Tuning an antibody against a DUF5606 protein

The target is a DUF5606 domain-containing protein from Wocania. The site spans its N-terminus, a pair of strands, a short helix and its acidic C-terminal tail. The binder is an antibody Fv.

Target sequence: MGLDKVLAISGKPGLYKLIAQTRGGFVAESLIDNKRISVSVQQNVSVLSEIAIYTLTEEVPLRQVFTTIKDKEKGGQTSVKPKDSKDKLEEYFFDVLPDYDEDRVYASDIKKVLQWYNLLHQHNMLSLLDDENNEVKIHDEEE

Starting design: VH: QVQLVQSGGGVVQPGRSLKLSCLASGYTIDKHSMNWVKQRPGRGLEWIGRIGGSKGLAHYNQDFKDRFTISRDKSKNTLYLQMNSLRPEDTAVYYCARELSMLLYDWGQGTLVTVSS VL: DIQMTQSPSTLSASVGDRVTITCKASENIYNFLSWYQQKPGKAPKLLIYGASYLTTGVPSRFSGSGSGTDFTLTISSLQPDDFATYYCGQNESDPPTFGQGTKVEVK

In silico complex, binder last:
Amino acid sequence: MGLDKVLAISGKPGLYKLIAQTRGGFVAESLIDNKRISVSVQQNVSVLSEIAIYTLTEEVPLRQVFTTIKDKEKGGQTSVKPKDSKDKLEEYFFDVLPDYDEDRVYASDIKKVLQWYNLLHQHNMLSLLDDENNEVKIHDEEE
Amino acid sequence: QVQLVQSGGGVVQPGRSLKLSCLASGYTIDKHSMNWVKQRPGRGLEWIGRIGGSKGLAHYNQDFKDRFTISRDKSKNTLYLQMNSLRPEDTAVYYCARELSMLLYDWGQGTLVTVSS
Amino acid sequence: DIQMTQSPSTLSASVGDRVTITCKASENIYNFLSWYQQKPGKAPKLLIYGASYLTTGVPSRFSGSGSGTDFTLTISSLQPDDFATYYCGQNESDPPTFGQGTKVEVK
Repeated sequence: MGLDKVLAISGKPGLYKLIAQTRGGFVAESLIDNKRISVSVQQNVSVLSEIAIYTLTEEVPLRQVFTTIKDKEKGGQTSVKPKDSKDKLEEYFFDVLPDYDEDRVYASDIKKVLQWYNLLHQHNMLSLLDDENNEVKIHDEEE
Repeated sequence: QVQLVQSGGGVVQPGRSLKLSCLASGYTIDKHSMNWVKQRPGRGLEWIGRIGGSKGLAHYNQDFKDRFTISRDKSKNTLYLQMNSLRPEDTAVYYCARELSMLLYDWGQGTLVTVSS
Repeated sequence: DIQMTQSPSTLSASVGDRVTITCKASENIYNFLSWYQQKPGKAPKLLIYGASYLTTGVPSRFSGSGSGTDFTLTISSLQPDDFATYYCGQNESDPPTFGQGTKVEVK
């Protein structure tokens, strides 16, 4: 299983892992409480492997952001808690991604990124960050 | 109705480069992941990689990562495969495929690439 | 990478025969298993996804079963249109991987 099987679902806390395919979508299991839900392909879901963070130059894949956090924390949970003040969250994230776009990445987004990283850590899923397939951000061609 | 029309193949010498095209119709290519699949004669199917929907993140099979690049041009609704430093073992039919619910649902007709002296 | 092993490699059959093709994954892929049909000179066609769900337009004589590591494609009564090569493929983990194929040919 890779990050292509880990979802964030709009309006629902935490992360979900895909465990089965259905005719109209998937069965997903919550990393918070292990409860299973049906997920439609039409719902507002974000696949972690397809998420990127805005910077002043190009967007950076979330996998790379998580890898930087993992290296900084030596595979442990984040040293700043997601519930800490806006200033602490922003200072921490600046160390992780110094050129992040402060006008488009809010403290609430940083909080979510830290919560997601800590969920992966709690479930021993940080190994999904190891590159079985390399992700690169590419610009769309104009010709 | 979704269609994928491929072009850009041919015979090429080892060490050269080739860029394959896959023109999509019936949808906008940034709405779904697009994939490339290789099929050598008598060898079955091998996934090359995909480019994700709106963000355009490319994901590669390690075997192809260093020589092949997936890109797209949203204004032309076209997916590309750039193949560099071609080798005789790259001789194959190359398919583009649209991903729907993580499935390779719609396929192009295939493009033959022959790498030969 | 997840290895996909099909058997048999080649199968000779007559119209009307029941055909069974097996696919084994090297690790648990849940039900993230697809079956493809390919005729000479044509692209693969998705027949079955999620181990057992028929793609729209696929005849009901095709069926799939299995979960975890062991999967089966069955054609209940082979028709002339069914002589082709069949591939299983997994989409549980990147890279997606395929079996080497089973050629179903005229006896």

Binder residues are marked HC (heavy chain) or LC (light chain), and unmarked residues are the target's. Numbering runs sequentially along each chain. Every structure and outcome here is a computer prediction, not a measurement. Each variant is compared with the template, the best design so far.

Problem: LC Y53, in CDR-L2, rests against T22 and R23. Does LC Y53K improve binding?

Solution: No, predicted binding is far worse, with no reliable pose. Lysine probably suffers from losing the ring's packing surface and bringing a positive charge near R23.

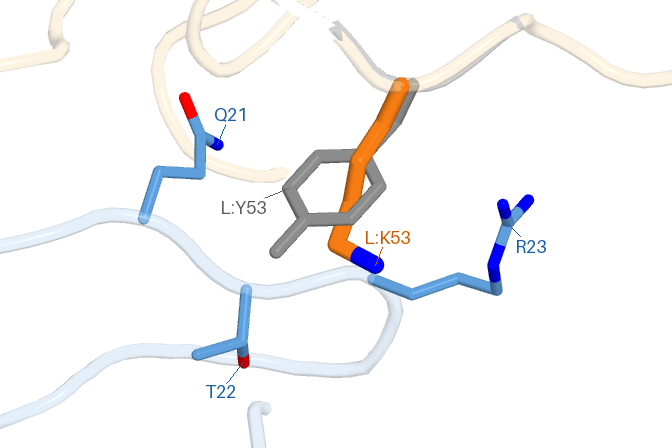
LC Y53K is overlaid on the template's pose near Q21, T22 and R23, with the old side chain gray, the new one orange and the target's residues blue. Only one of the repeated predictions is pictured each time, with dashes for its possible hydrogen bonds; a bond that most other predictions lack is treated as absent in the text.

Problem: LC E92, in CDR-L3, packs against M1 and hydrogen-bonds to that residue's backbone, while its own backbone bonds to K5. Is LC E92L tighter, looser or the same?

Solution: Much looser, the model predicts. The antibody docks differently, with leucine against S38, suggesting that glutamate helps locate the target's N-terminus.

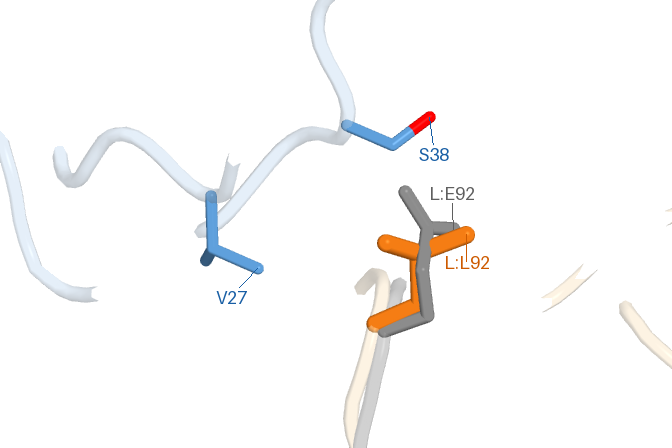
LC E92L is shown near V27 and S38, with the template overlaid on the variant's pose.

Problem: LC Y30, in CDR-L1, grazes I19. Framework residue LC Y49 lies against Q21 and R23 and bonds to the R23 backbone. Suppose we swap in LC Y30W and LC Y49N. Is that an upgrade?

Solution: No, a large predicted downgrade, without a dependable pose. Losing the tyrosine's hold on R23 is a plausible cause, but either mutation could be responsible.

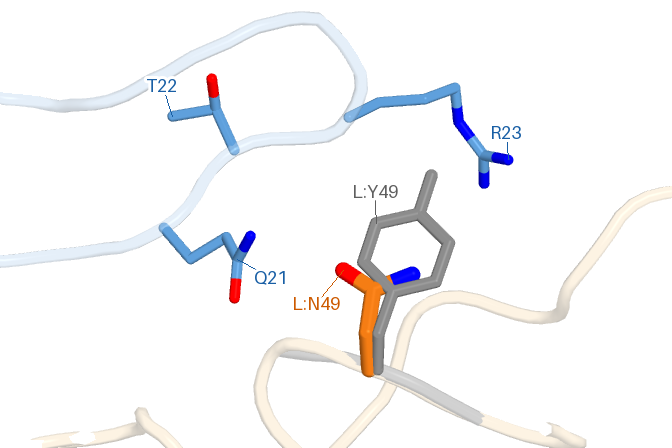
LC Y49N is overlaid on the template's pose beside Q21, T22 and R23.

Problem: LC D94, in CDR-L3, sits near the similarly negative D4. Is LC D94N an upgrade or a downgrade?

Solution: A predicted downgrade. Asparagine only brushes D4, N133 and N134. Heavy-chain hydrogen bonds rearrange, with HC G56 gaining one to H139 and HC A58 losing one to V136, which may outweigh any relief from repulsion.

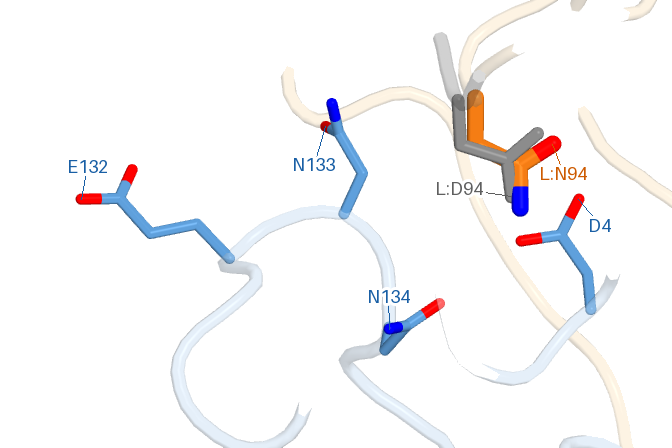
LC D94N is shown with D4, E132, N133 and N134.

Problem: HC G52, in CDR-H2, lightly touches E50. True or false: HC G52L weakens binding.

Solution: True, predicted binding is far weaker. Leucine packs against E50, but HC H59 loses its hydrogen bond to E50 and HC Y60 its backbone bond to N134. The added bulk probably displaces its neighbors.

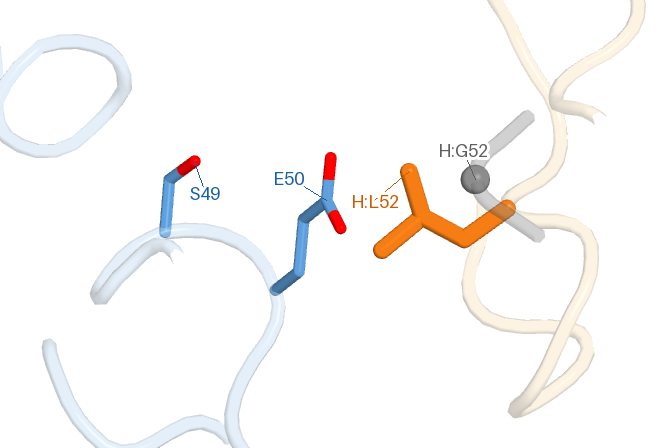
HC G52L is shown beside S49 and E50.

Problem: LC F32, in CDR-L1, nestles among K5, L18, I19, A20, Q21 and F26, while LC D94 lies near D4. Do LC F32S and LC D94H together improve binding?

Solution: No, computed binding falls sharply and the pose is uncertain. Serine probably cannot fill the ring's space, though the histidine may also contribute.

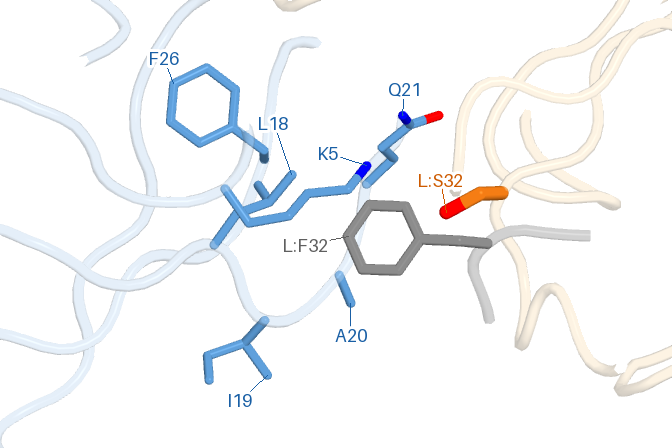
LC F32S is shown among K5, L18 to Q21, and F26.

Problem: HC K55, in CDR-H2, forms a salt bridge with E59, a hydrogen bond with Y54 and a backbone bond with K137. What is the verdict on HC K55V: tighter, looser or the same?

Solution: Tighter in the prediction, and this becomes the template. Valine gives up those polar links and packs against A52 and E59. A compact side chain may settle here more easily than flexible lysine.

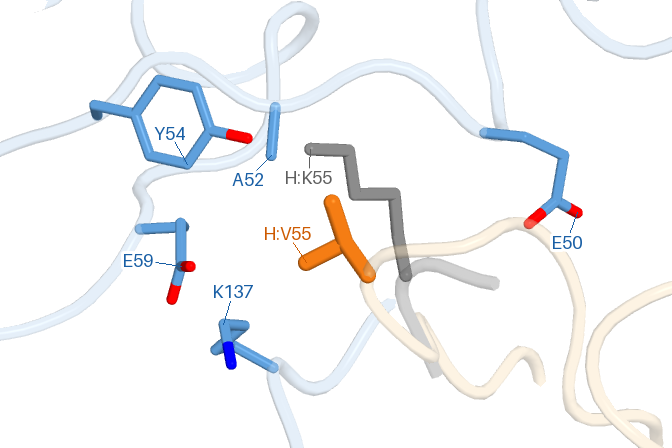
HC K55V is shown with A52, Y54, E59 and K137.

Problem: LC N31, in CDR-L1, touches A20 and Q21 and bonds to the Q21 backbone. Would swapping in LC N31Q be an upgrade?

Solution: No, a steep predicted downgrade. Glutamine makes no lasting contact, and HC M102 loses its packing against K5. The extra carbon probably carries the amide past its partner.

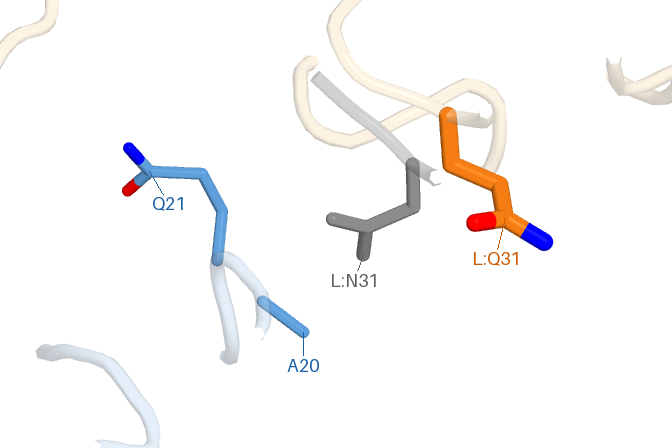
LC N31Q is shown beside A20 and Q21.

Problem: LC N31 holds A20 and Q21, while LC G50, in CDR-L2, skims Q21. Is LC N31L with LC G50T an upgrade or a downgrade?

Solution: A large downgrade in the model. Threonine takes over the packing and the bond to the Q21 backbone, but leucine finds no stable partner and LC F32 loses A20. Recreating contacts from another position apparently does not preserve the fit.

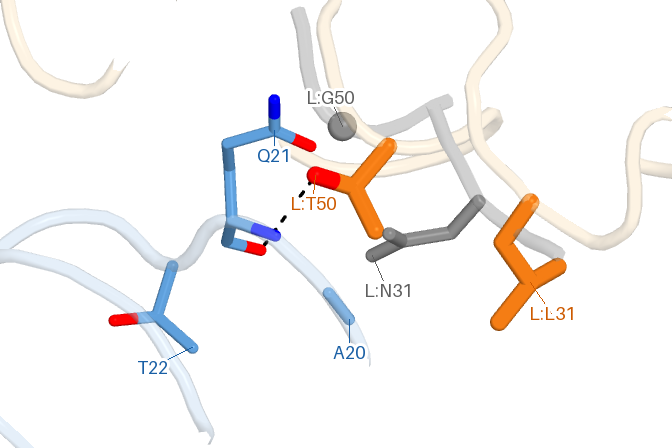
LC N31L and LC G50T are shown with A20, Q21 and T22.

Problem: HC R50, in CDR-H2, brushes D4 and E50, and HC S101, in CDR-H3, rests on F26. True or false: HC R50N with HC S101A weakens binding.

Solution: True, it is predicted to be much weaker, and no convincing pose emerges. Removing a positive charge near two acidic residues may hurt, but the mutations' effects cannot be separated.

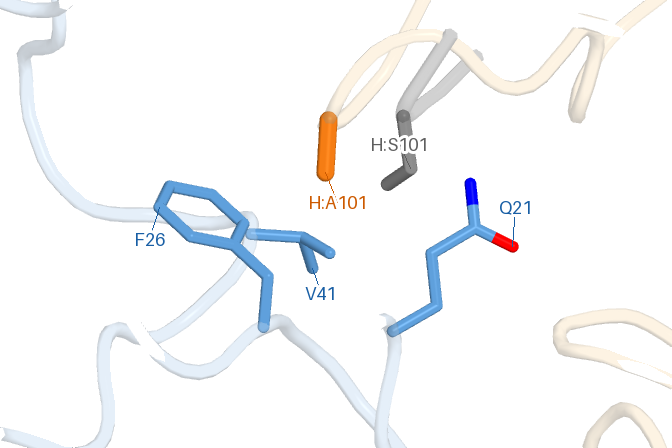
HC S101A is shown with Q21, F26 and V41.

Problem: LC Y30 makes only glancing contact with I19. Does LC Y30K improve binding?

Solution: Yes, predicted binding goes up, and the mutation joins HC K55V in the template. Lysine packs against I19, perhaps because its flexible chain reaches where a rigid ring cannot. HC S33 also replaces HC H59 in bonding to E50, but that happens in poorer variants too.

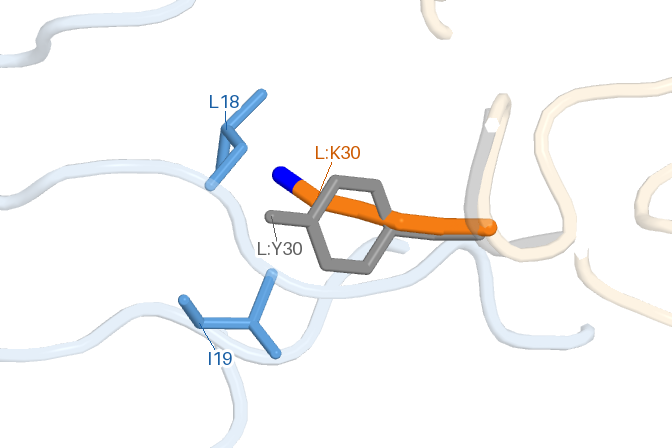
LC Y30K is shown beside L18 and I19.

Problem: HC V55 touches A52 and E59, and LC F32 fills the space among K5, L18 to Q21, and F26. Is HC V55I with LC F32P tighter, looser or the same?

Solution: Far looser by prediction, with no trustworthy pose. Proline removes the ring and constrains the backbone, making it the likelier cause, though isoleucine is not tested alone.

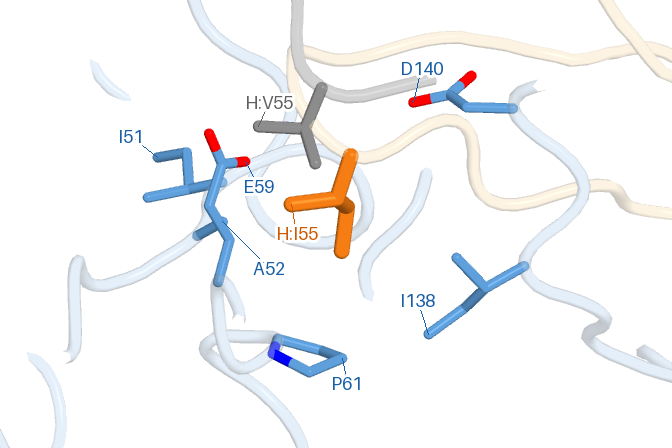
HC V55I is shown near I51, A52, E59 and P61.

Problem: LC E92 lies against M1 and bonds to K5 through its own backbone. Suppose we make LC E92T. Is that an upgrade?

Solution: No, a major predicted downgrade. Threonine instead touches L3 and pairs its backbone with that of D4, while LC F32 loses K5. Rearranging the N-terminal contacts seems to disturb the neighboring patch.

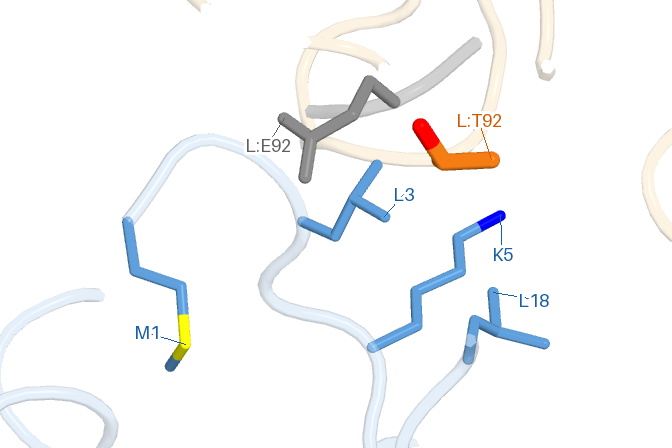
LC E92T is shown with M1, L3, K5 and L18.

Problem: HC L100, in CDR-H3, has no persistent target contact, while LC E92 engages M1 and K5. Is HC L100I with LC E92Y an upgrade or a downgrade?

Solution: A severe computed downgrade. Isoleucine stays out of contact, and tyrosine keeps only the backbone bond to K5. LC F32 loses K5 and F26, and LC Y49 loses Q21. Tyrosine's bulk may be responsible, although isoleucine could also reshape its loop.

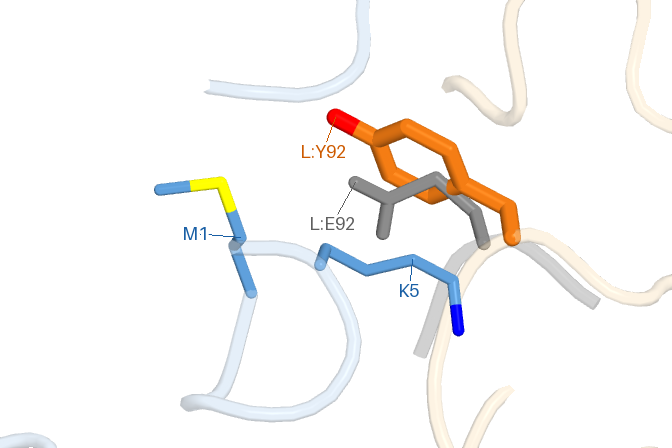
LC E92Y is shown beside M1 and K5.

Problem: HC L103, in CDR-H3, leans on Q21, and the backbone of LC N91, in CDR-L3, bonds to K5. True or false: HC L103Y with LC N91H weakens binding.

Solution: False, predicted binding strengthens, and both mutations enter the template. Tyrosine keeps the Q21 packing and adds a hydrogen bond, histidine retains the backbone bond to K5, and LC Y53 now reaches Q21 too. Fuller engagement of Q21 may explain the gain, but the credit belongs to the pair.

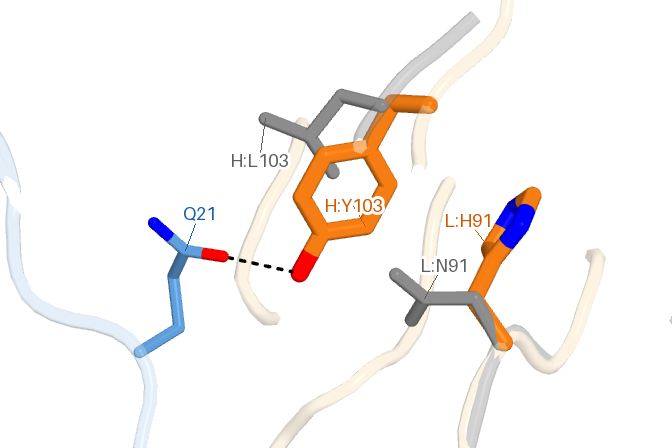
HC L103Y and LC N91H are shown with Q21.

Problem: LC E92 still contacts M1 and K5. Does LC E92Q improve binding?

Solution: No, predicted binding is far worse and the pose is unresolved. Glutamine has nearly glutamate's shape, so the negative charge probably matters, perhaps by attracting the target's N-terminus or K5.

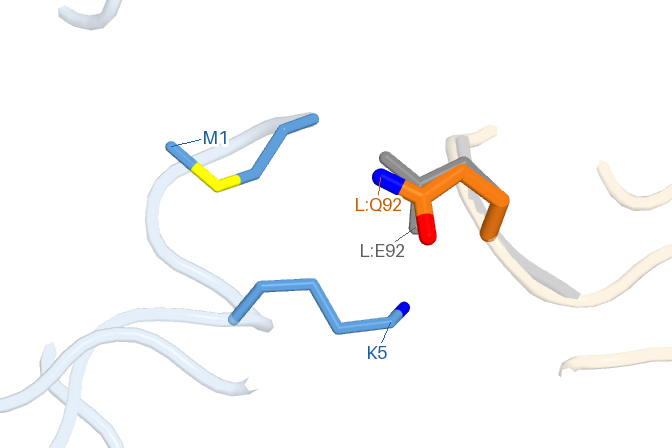
LC E92Q is overlaid on the template's pose beside M1 and K5.

Problem: LC F32 remains surrounded by K5, L18 to Q21, and F26. Is LC F32Y tighter, looser or the same?

Solution: Much looser in the model, which finds no reliable pose. Only a hydroxyl is added, suggesting a space too snug or too nonpolar to accept it.

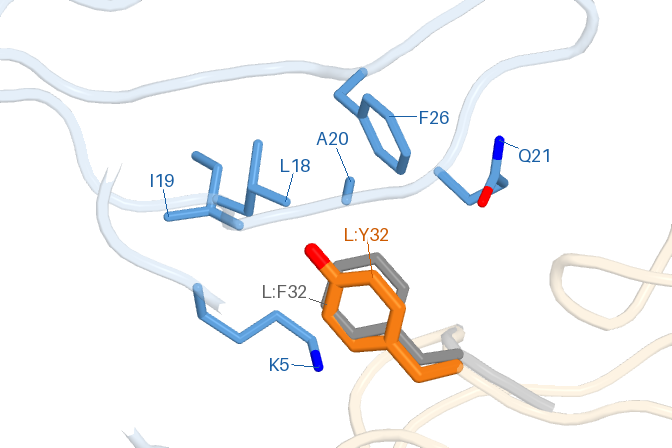
LC F32Y is overlaid on the template's pose among K5, L18 to Q21, and F26.

The best design carries HC K55V, HC L103Y, LC Y30K and LC N91H. Its interface is confidently modelled, and its predicted binding is far better than the starting design's.

Final design: VH: QVQLVQSGGGVVQPGRSLKLSCLASGYTIDKHSMNWVKQRPGRGLEWIGRIGGSVGLAHYNQDFKDRFTISRDKSKNTLYLQMNSLRPEDTAVYYCARELSMYLYDWGQGTLVTVSS VL: DIQMTQSPSTLSASVGDRVTITCKASENIKNFLSWYQQKPGKAPKLLIYGASYLTTGVPSRFSGSGSGTDFTLTISSLQPDDFATYYCGQHESDPPTFGQGTKVEVK

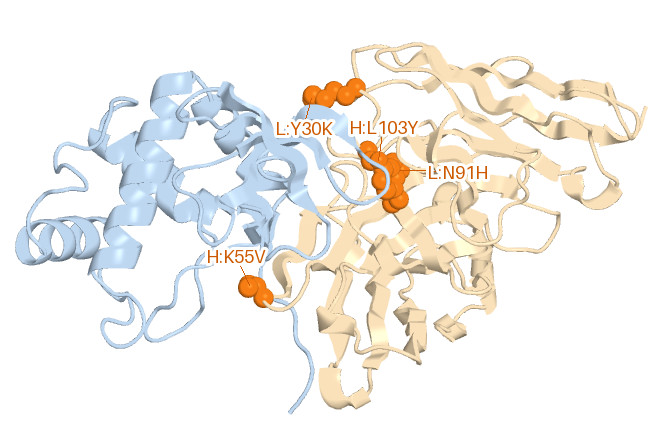
The final complex shows the target in pale blue and the binder in pale orange, with mutated side chains as orange spheres.

So what does this target want? Along its strands and the adjoining loop, the predictions favor phenylalanine at LC 32, a short amide at LC 31 and tyrosine at LC 53, and probably at LC 49. At its N-terminus they favor glutamate at LC 92, where every neutral replacement tried fares badly. The tail is held by backbone bonds from HC G56, HC A58 and HC Y60 and salt bridges from HC K19, HC R72 and HC K74, though no variant tests these positions.

The predictions also favor lysine at LC 30, tyrosine at HC 103 paired with histidine at LC 91, and compact valine at HC 55, although that valine shows no steady contact in the final model. They argue against adding bulk at HC G52, neutralizing LC D94 merely because an acid lies nearby, and assuming that conservative mutations are safe at LC N31, LC F32 or LC E92.